# Substitutions in a minibinder against a bacterial isoleucine patch protein

Target, a bacterial carbonic anhydrase or acetyltransferase of the isoleucine patch superfamily: MIIKYIDYEPDIHESCYISETAQIIGRVKLKENANIWFGSVLRGDESYIEVGRNTNIQDNAVVHINKDMPTIIGESCTIGHSAIVHACTVGNNVLIGMGAIILDGAVIEDNVIIGAGALVPPGKTIPKNSLAVGSPCKIVRKLTEEEVKGLEESAKHYVKSSKEYKVK

Starting minibinder, 81 residues: GAERRRLIQEVERMAREVGTLYAKREPEQVAPELNEKFYEFFRLVMRFEASHDLDEMRELYEKIRGLRPFLKAEFEALLRQ

Modelled complex:
Amino acid sequence: MIIKYIDYEPDIHESCYISETAQIIGRVKLKENANIWFGSVLRGDESYIEVGRNTNIQDNAVVHINKDMPTIIGESCTIGHSAIVHACTVGNNVLIGMGAIILDGAVIEDNVIIGAGALVPPGKTIPKNSLAVGSPCKIVRKLTEEEVKGLEESAKHYVKSSKEYKVK
Amino acid sequence: GAERRRLIQEVERMAREVGTLYAKREPEQVAPELNEKFYEFFRLVMRFEASHDLDEMRELYEKIRGLRPFLKAEFEALLRQ
């Protein structure tokens, strides 16, 4: 469902897939091939949300902001099932694992994996090419080239899958 | 459906538990073999996250669940030292 907030209307590229049960409210910009899956909520009321091209927001994930603190998600990211991405900046080619929570002012740089169920505390920066796990999270190693490539391939698979759902 | 969501919730819980225990120890405390088992667990979770096939998800869930008790016990023992 696409919903206005006051005079703000979501800006959704025509190539995007928006599932029937997704809720897209207010100040939300979705770029080319972004795909928003079942039960997810993107709410840009007191600030804005931007979702880069080819990024997928999986089932029941929640993206929200805080006053004057937008949420920016880069290109080719995967926001896992039931993840919460709140008032933070996420770079490109990032996996936010299912059930992970990213809190206000956090910065997730490019080519990062946040492990399933992990918590990234407010204001924490996860540098590029990192694997972080746990609640609260710790950086435990750098990603391999194979892992970085796997993230790219996963994002492509979701774009392809979303095109199949869009036709139906 | 409901089964898919239950599997996701269970895998997420196990990953959070094992990941949190792993994050609490010093890297030099983990024997190479134990570290390889954690790595295997983590890769299975990532494959589960990327899967679109419920049969595959069930299979991966069972493998993840099988590794959890060993990893939990080993990391808890390290934290007691």

The site comprised target loops around His81, Met98, Gly117 and Ser135, together with strands bearing Leu131, Val133, Lys138, Val140 and Arg141. The binder lay against it mainly through helices 1 and 2. All structures and binding outcomes described here were computed, and none came from an assay.

Each step made one substitution in the binder and was compared with the baseline, the best design up to that point.

## Helix 2 and the nonpolar surface

Step 1, p.Glu49Arg, replaced a glutamate that rested against target Met98 and hydrogen-bonded to its backbone. The predicted effect was strongly negative. The variant could not be placed reliably on the target; arginine probably could not reproduce the carboxylate's role as a hydrogen-bond acceptor.

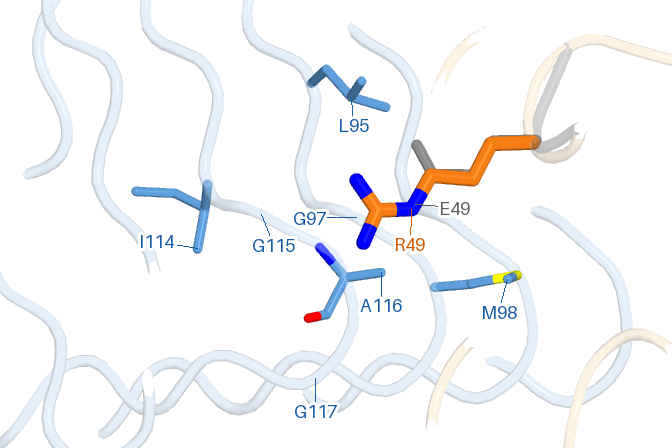
Substitution p.Glu49Arg, overlaid on the baseline pose near target Gly97 and Met98, with the old side chain gray, the new one orange and target residues blue. Dashes in these pictures mark polar contacts in a single prediction; the discussion ignores those that don't recur across predictions.

In step 2, p.Phe42Tyr added a hydroxyl to a ring lying on target Ile113, Leu131 and Val133. The variant ranked far worse. Its binding geometry was uncertain, but burying a polar group among aliphatic side chains was a plausible cost.

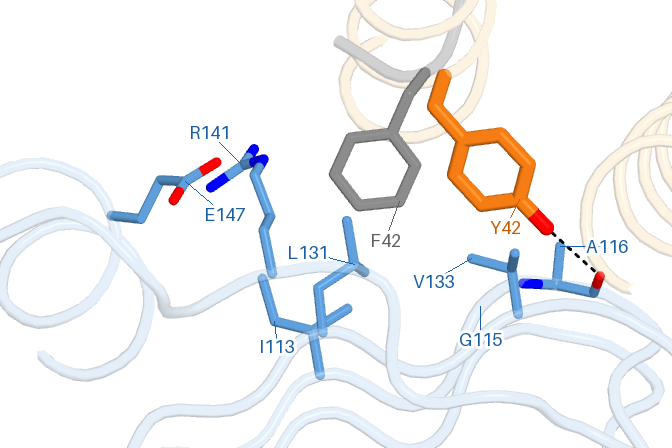
Substitution p.Phe42Tyr beside target Ile113, Leu131 and Val133.

## Helix 1 along the target loops

Step 3, p.Ile8Asn, changed a residue touching target His81 and Met98. It was predicted to impair binding. No dependable pose emerged, and the loss of nonpolar contact may have mattered in this particular background.

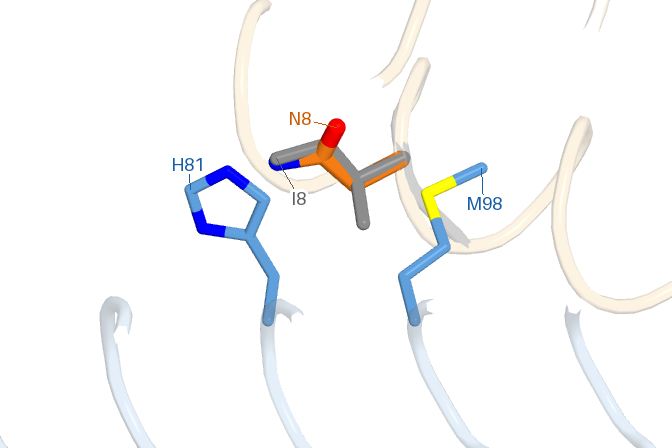
Substitution p.Ile8Asn, overlaid on the baseline pose near target His81 and Met98.

Step 4 introduced p.Thr20Lys where threonine had hydrogen-bonded to the backbone of target Ser135. A large predicted loss followed. The new contacts could not be established, but a long, flexible lysine seemed unlikely to stand in for a hydroxyl held close to the helix.

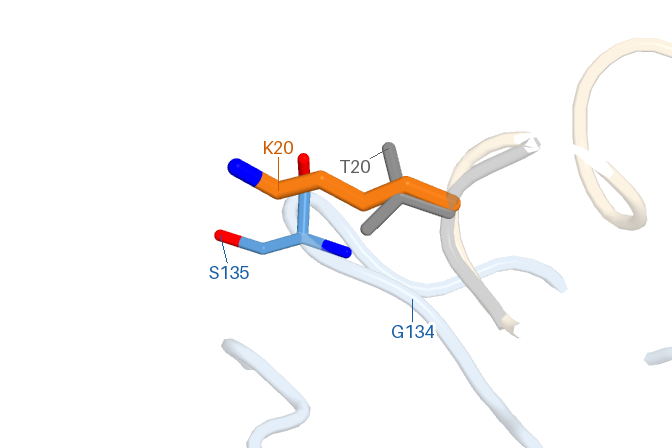
Substitution p.Thr20Lys, overlaid on the baseline pose near target Gly134 and Ser135.

In step 5, p.Arg16Val shortened a side chain that lay along target Gly117 and Ser135. The variant was far inferior by the score, and the starting design remained the baseline. The variant's placement was unresolved; valine presumably lacked the reach to span these loops, and it is also a poorer helix former.

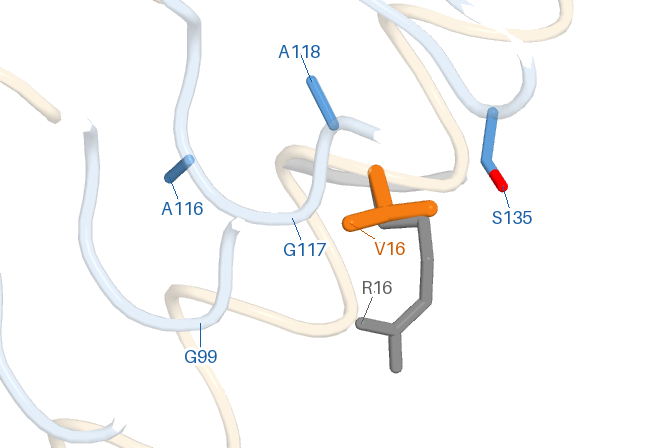
Substitution p.Arg16Val, overlaid on the baseline pose near target Gly117 and Ser135.

## The connecting loop and the target strands

Step 6, p.Arg25Leu, altered a residue in the loop after helix 1 that had no persistent contact with the target. The variant ranked far better and became the baseline. Leucine only grazed target Lys138, and binder Ile8 lost contact with target Met98, so the contacts did not explain the gain. Removing a positive charge near that lysine, or changing the loop's preferred shape, may have contributed.

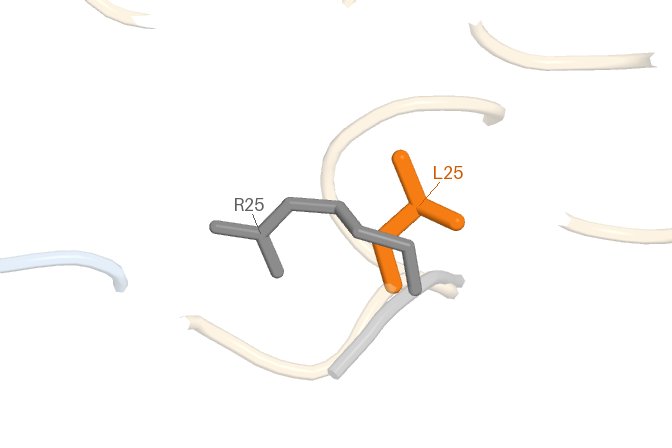
Substitution p.Arg25Leu, with no target residue near enough to be drawn.

Step 7, p.Tyr39Glu, replaced a helix 2 ring that leaned on target Leu131 and Arg141. The predicted effect was positive, and the substitution was carried forward. Glutamate formed a salt bridge with target Arg141, while binder Phe42 and Met46 gained contacts with target Ile113 and Leu95, respectively. Charge pairing probably suited this position better than aromatic packing.

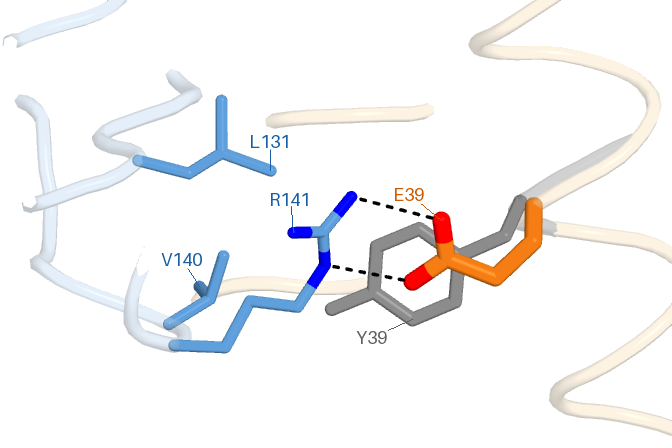
Substitution p.Tyr39Glu with target Leu131, Val140 and Arg141.

In step 8, p.Tyr22Phe removed the hydroxyl from a helix 1 ring resting on target Val140. The ranking was essentially unchanged, and the baseline was kept. Phenylalanine made the same contact, suggesting that the hydroxyl contributed little.

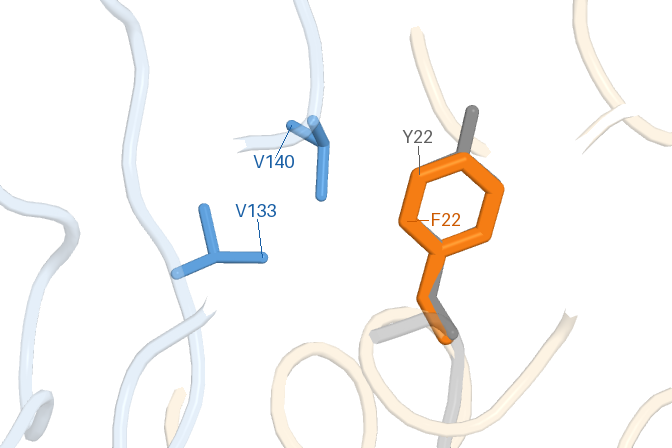
Substitution p.Tyr22Phe near target Val133 and Val140.

## The flanks of the interface

Step 9 applied p.Ile8Asn to the updated baseline, in which the isoleucine touched only target His81. The predicted effect was neutral, and the substitution was not retained. Asparagine lay against target Met98 instead. The contrast with step 3 suggested that the intervening substitutions had made the design less dependent on this position.

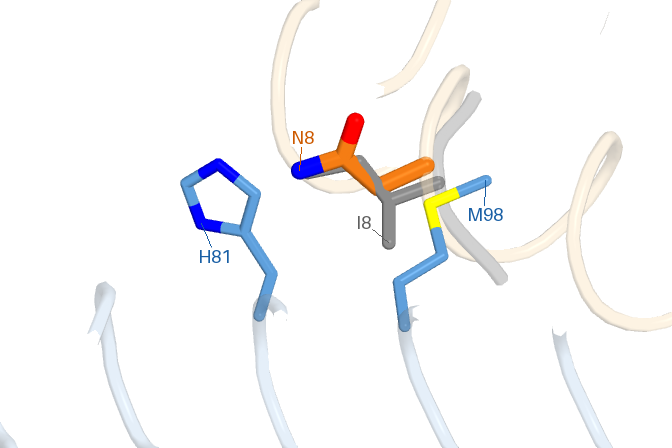
Substitution p.Ile8Asn beside target His81 and Met98.

Step 10, p.Glu39Lys, reversed the charge of the residue paired with target Arg141. It was predicted to impair binding severely. Lysine found no lasting partner. Binder Phe42 shifted from target Ile113 toward Gly115 and Val133, and binder His52 gained a hydrogen bond to target His157. These changes apparently could not offset exchanging a salt bridge for likely repulsion.

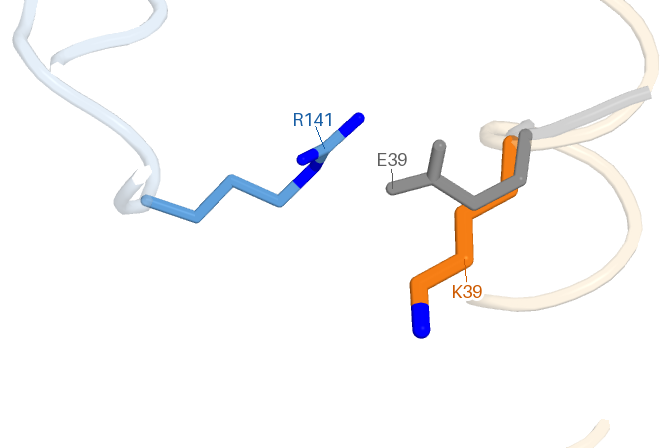
Substitution p.Glu39Lys with target Arg141.

In step 11, p.Tyr22Trp enlarged the ring that contacted target Val140. The variant was comparable by the score, so tyrosine stayed. Tryptophan spread over target Val133, Lys138, Ile139 and Val140, and binder Phe38 and Glu39 gained packing against target Val140 and Arg141, respectively. However, binder Phe42 left target Ile113 and Leu131 for Val133, which may have cancelled any benefit.

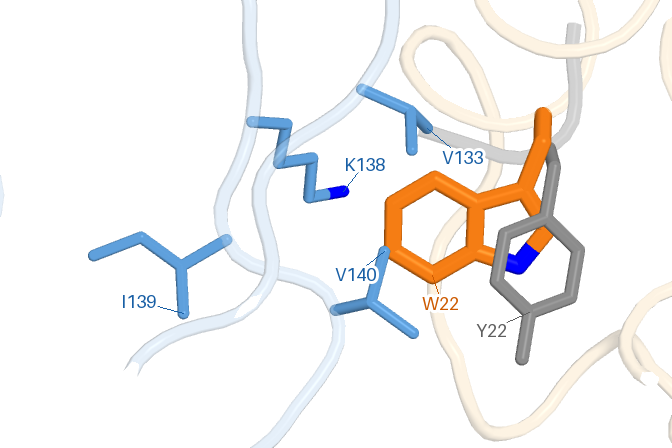
Substitution p.Tyr22Trp with target Val133, Lys138, Ile139 and Val140.

## The contact face of helix 1

Step 12, p.Thr20Gln, again replaced the threonine bonded to the backbone of target Ser135. The predicted loss was large. Glutamine still touched that serine but made no hydrogen bond, and binder Arg16 lost its contact with the same residue. Together with step 4, this implied that polarity alone was insufficient and that threonine's short reach mattered.

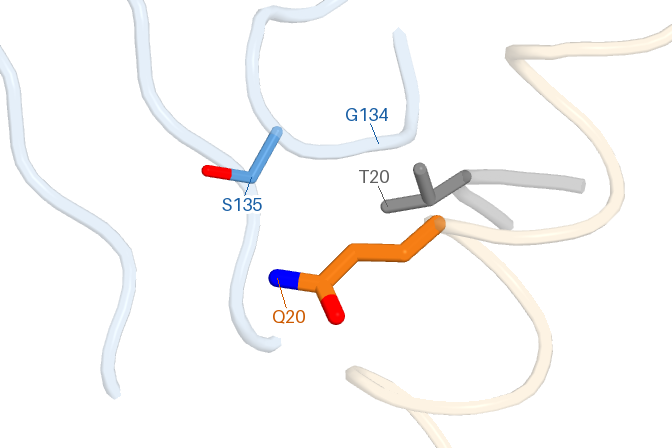
Substitution p.Thr20Gln near target Gly134 and Ser135.

Step 13 introduced p.Glu12Ile at a glutamate that lay against target Gly99. The variant was superior by the score and became the baseline. Isoleucine kept that contact and added target Met98. A nonpolar side chain probably matched the methionine better and avoided the cost of partly burying an unpaired charge.

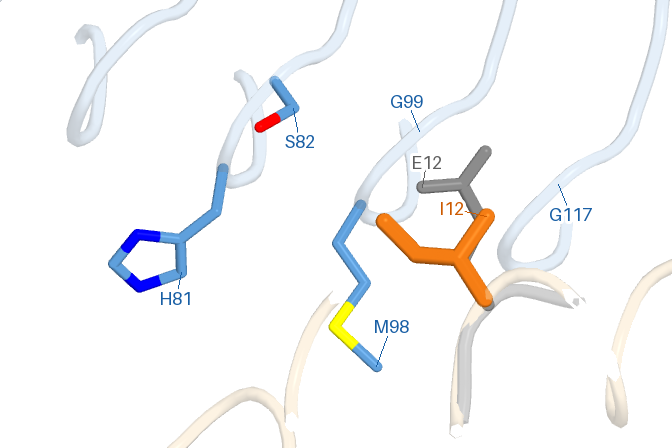
Substitution p.Glu12Ile with target His81, Ser82, Met98, Gly99 and Gly117.

## The charged rim

In step 14, p.Glu26Arg reversed the charge of a loop residue that only brushed target Lys138. Neither a gain nor a loss was predicted, and glutamate was kept. Arginine made no sustained target contact. Binder Leu25 lost a backbone hydrogen bond to target Lys138, while binder Ala23 gained contact with target Val133. The position was probably too peripheral for its charge to matter much.

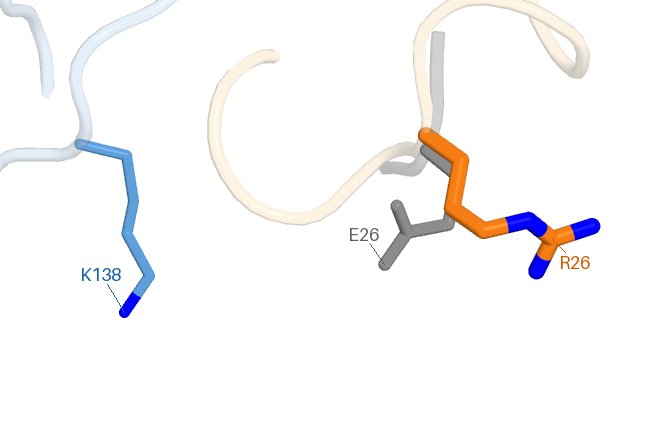
Substitution p.Glu26Arg near target Lys138.

Step 15, p.Arg4Glu, changed a helix 1 residue that formed a salt bridge with target Asp59. The variant ranked about level with the baseline and was not adopted. Glutamate did not steadily engage the target. The original bridge thus appeared to add little, as is common for ion pairs exposed to water.

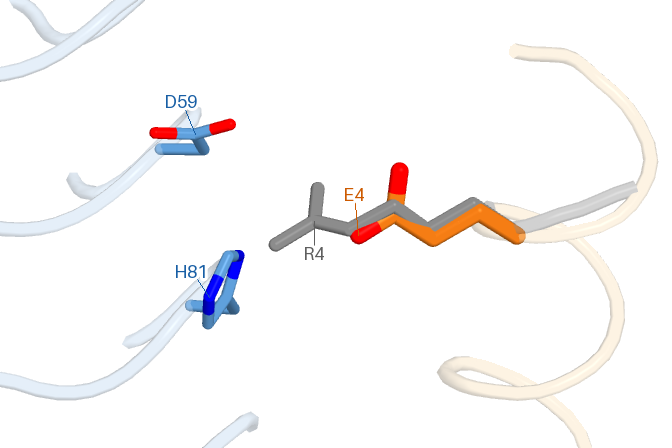
Substitution p.Arg4Glu with target Asp59 and His81.

## Helix 1 opposite target Val133

In step 16, p.Gly19Tyr placed a large ring where glycine had lightly touched target Val133 and Gly134. Predicted binding was little changed, and the baseline stood. Tyrosine contacted target Gly115, Ala116 and Val133, and binder Ala23 also reached that valine. Meanwhile, binder Arg4, Ala15 and Leu25 lost their interactions with target Asp59, Ala116 and Lys138, respectively. The added bulk seemed to redistribute contacts without net benefit.

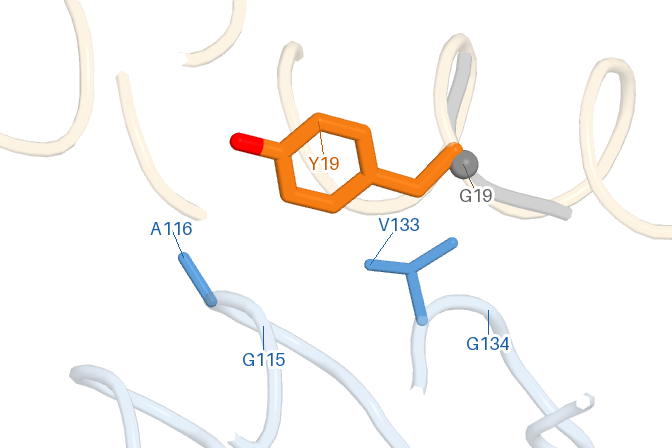
Substitution p.Gly19Tyr with target Gly115, Ala116, Val133 and Gly134.

## The interface as a whole

The best design carried p.Glu12Ile + p.Arg25Leu + p.Tyr39Glu. It ranked far better than the start, and its interface was predicted with confidence.

Final sequence: GAERRRLIQEVIRMAREVGTLYAKLEPEQVAPELNEKFEEFFRLVMRFEASHDLDEMRELYEKIRGLRPFLKAEFEALLRQ

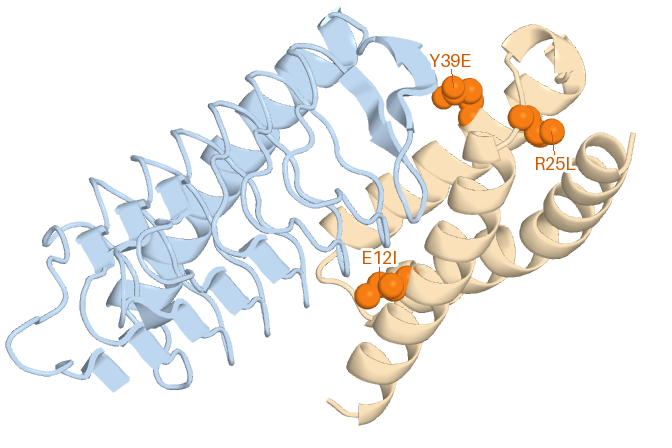
The final complex, with the target pale blue, the binder pale orange and the side chains of p.Glu12Ile + p.Arg25Leu + p.Tyr39Glu as orange spheres.

The predictions favored nonpolar side chains over the target's hydrophobic surfaces. Binder Val11, Ile12 and Phe48 gathered around target Met98, while binder Phe42 and Met46 together covered target Leu95, Ile113 and Leu131; of these binder positions, only 12 and 42 were varied. The favored polar residues were specific: binder Thr20, Glu49 and Arg16 hydrogen-bonded to the target backbone at Ser135, Met98 and Gly117, respectively, and an acid at binder position 39 paired with target Arg141. Leucine was strongly preferred to arginine at binder position 25, for reasons that remained unclear.

In the binder, the predictions argued against positive charge at 39 or 49, a ring hydroxyl at 42, long side chains at 20 and valine at 16. Positions 4, 19, 22 and 26 tolerated the substitutions tried, and tolerance at position 8 depended on the background. Larger side chains at 19 or 22, which added contacts while others were lost, brought no predicted advantage.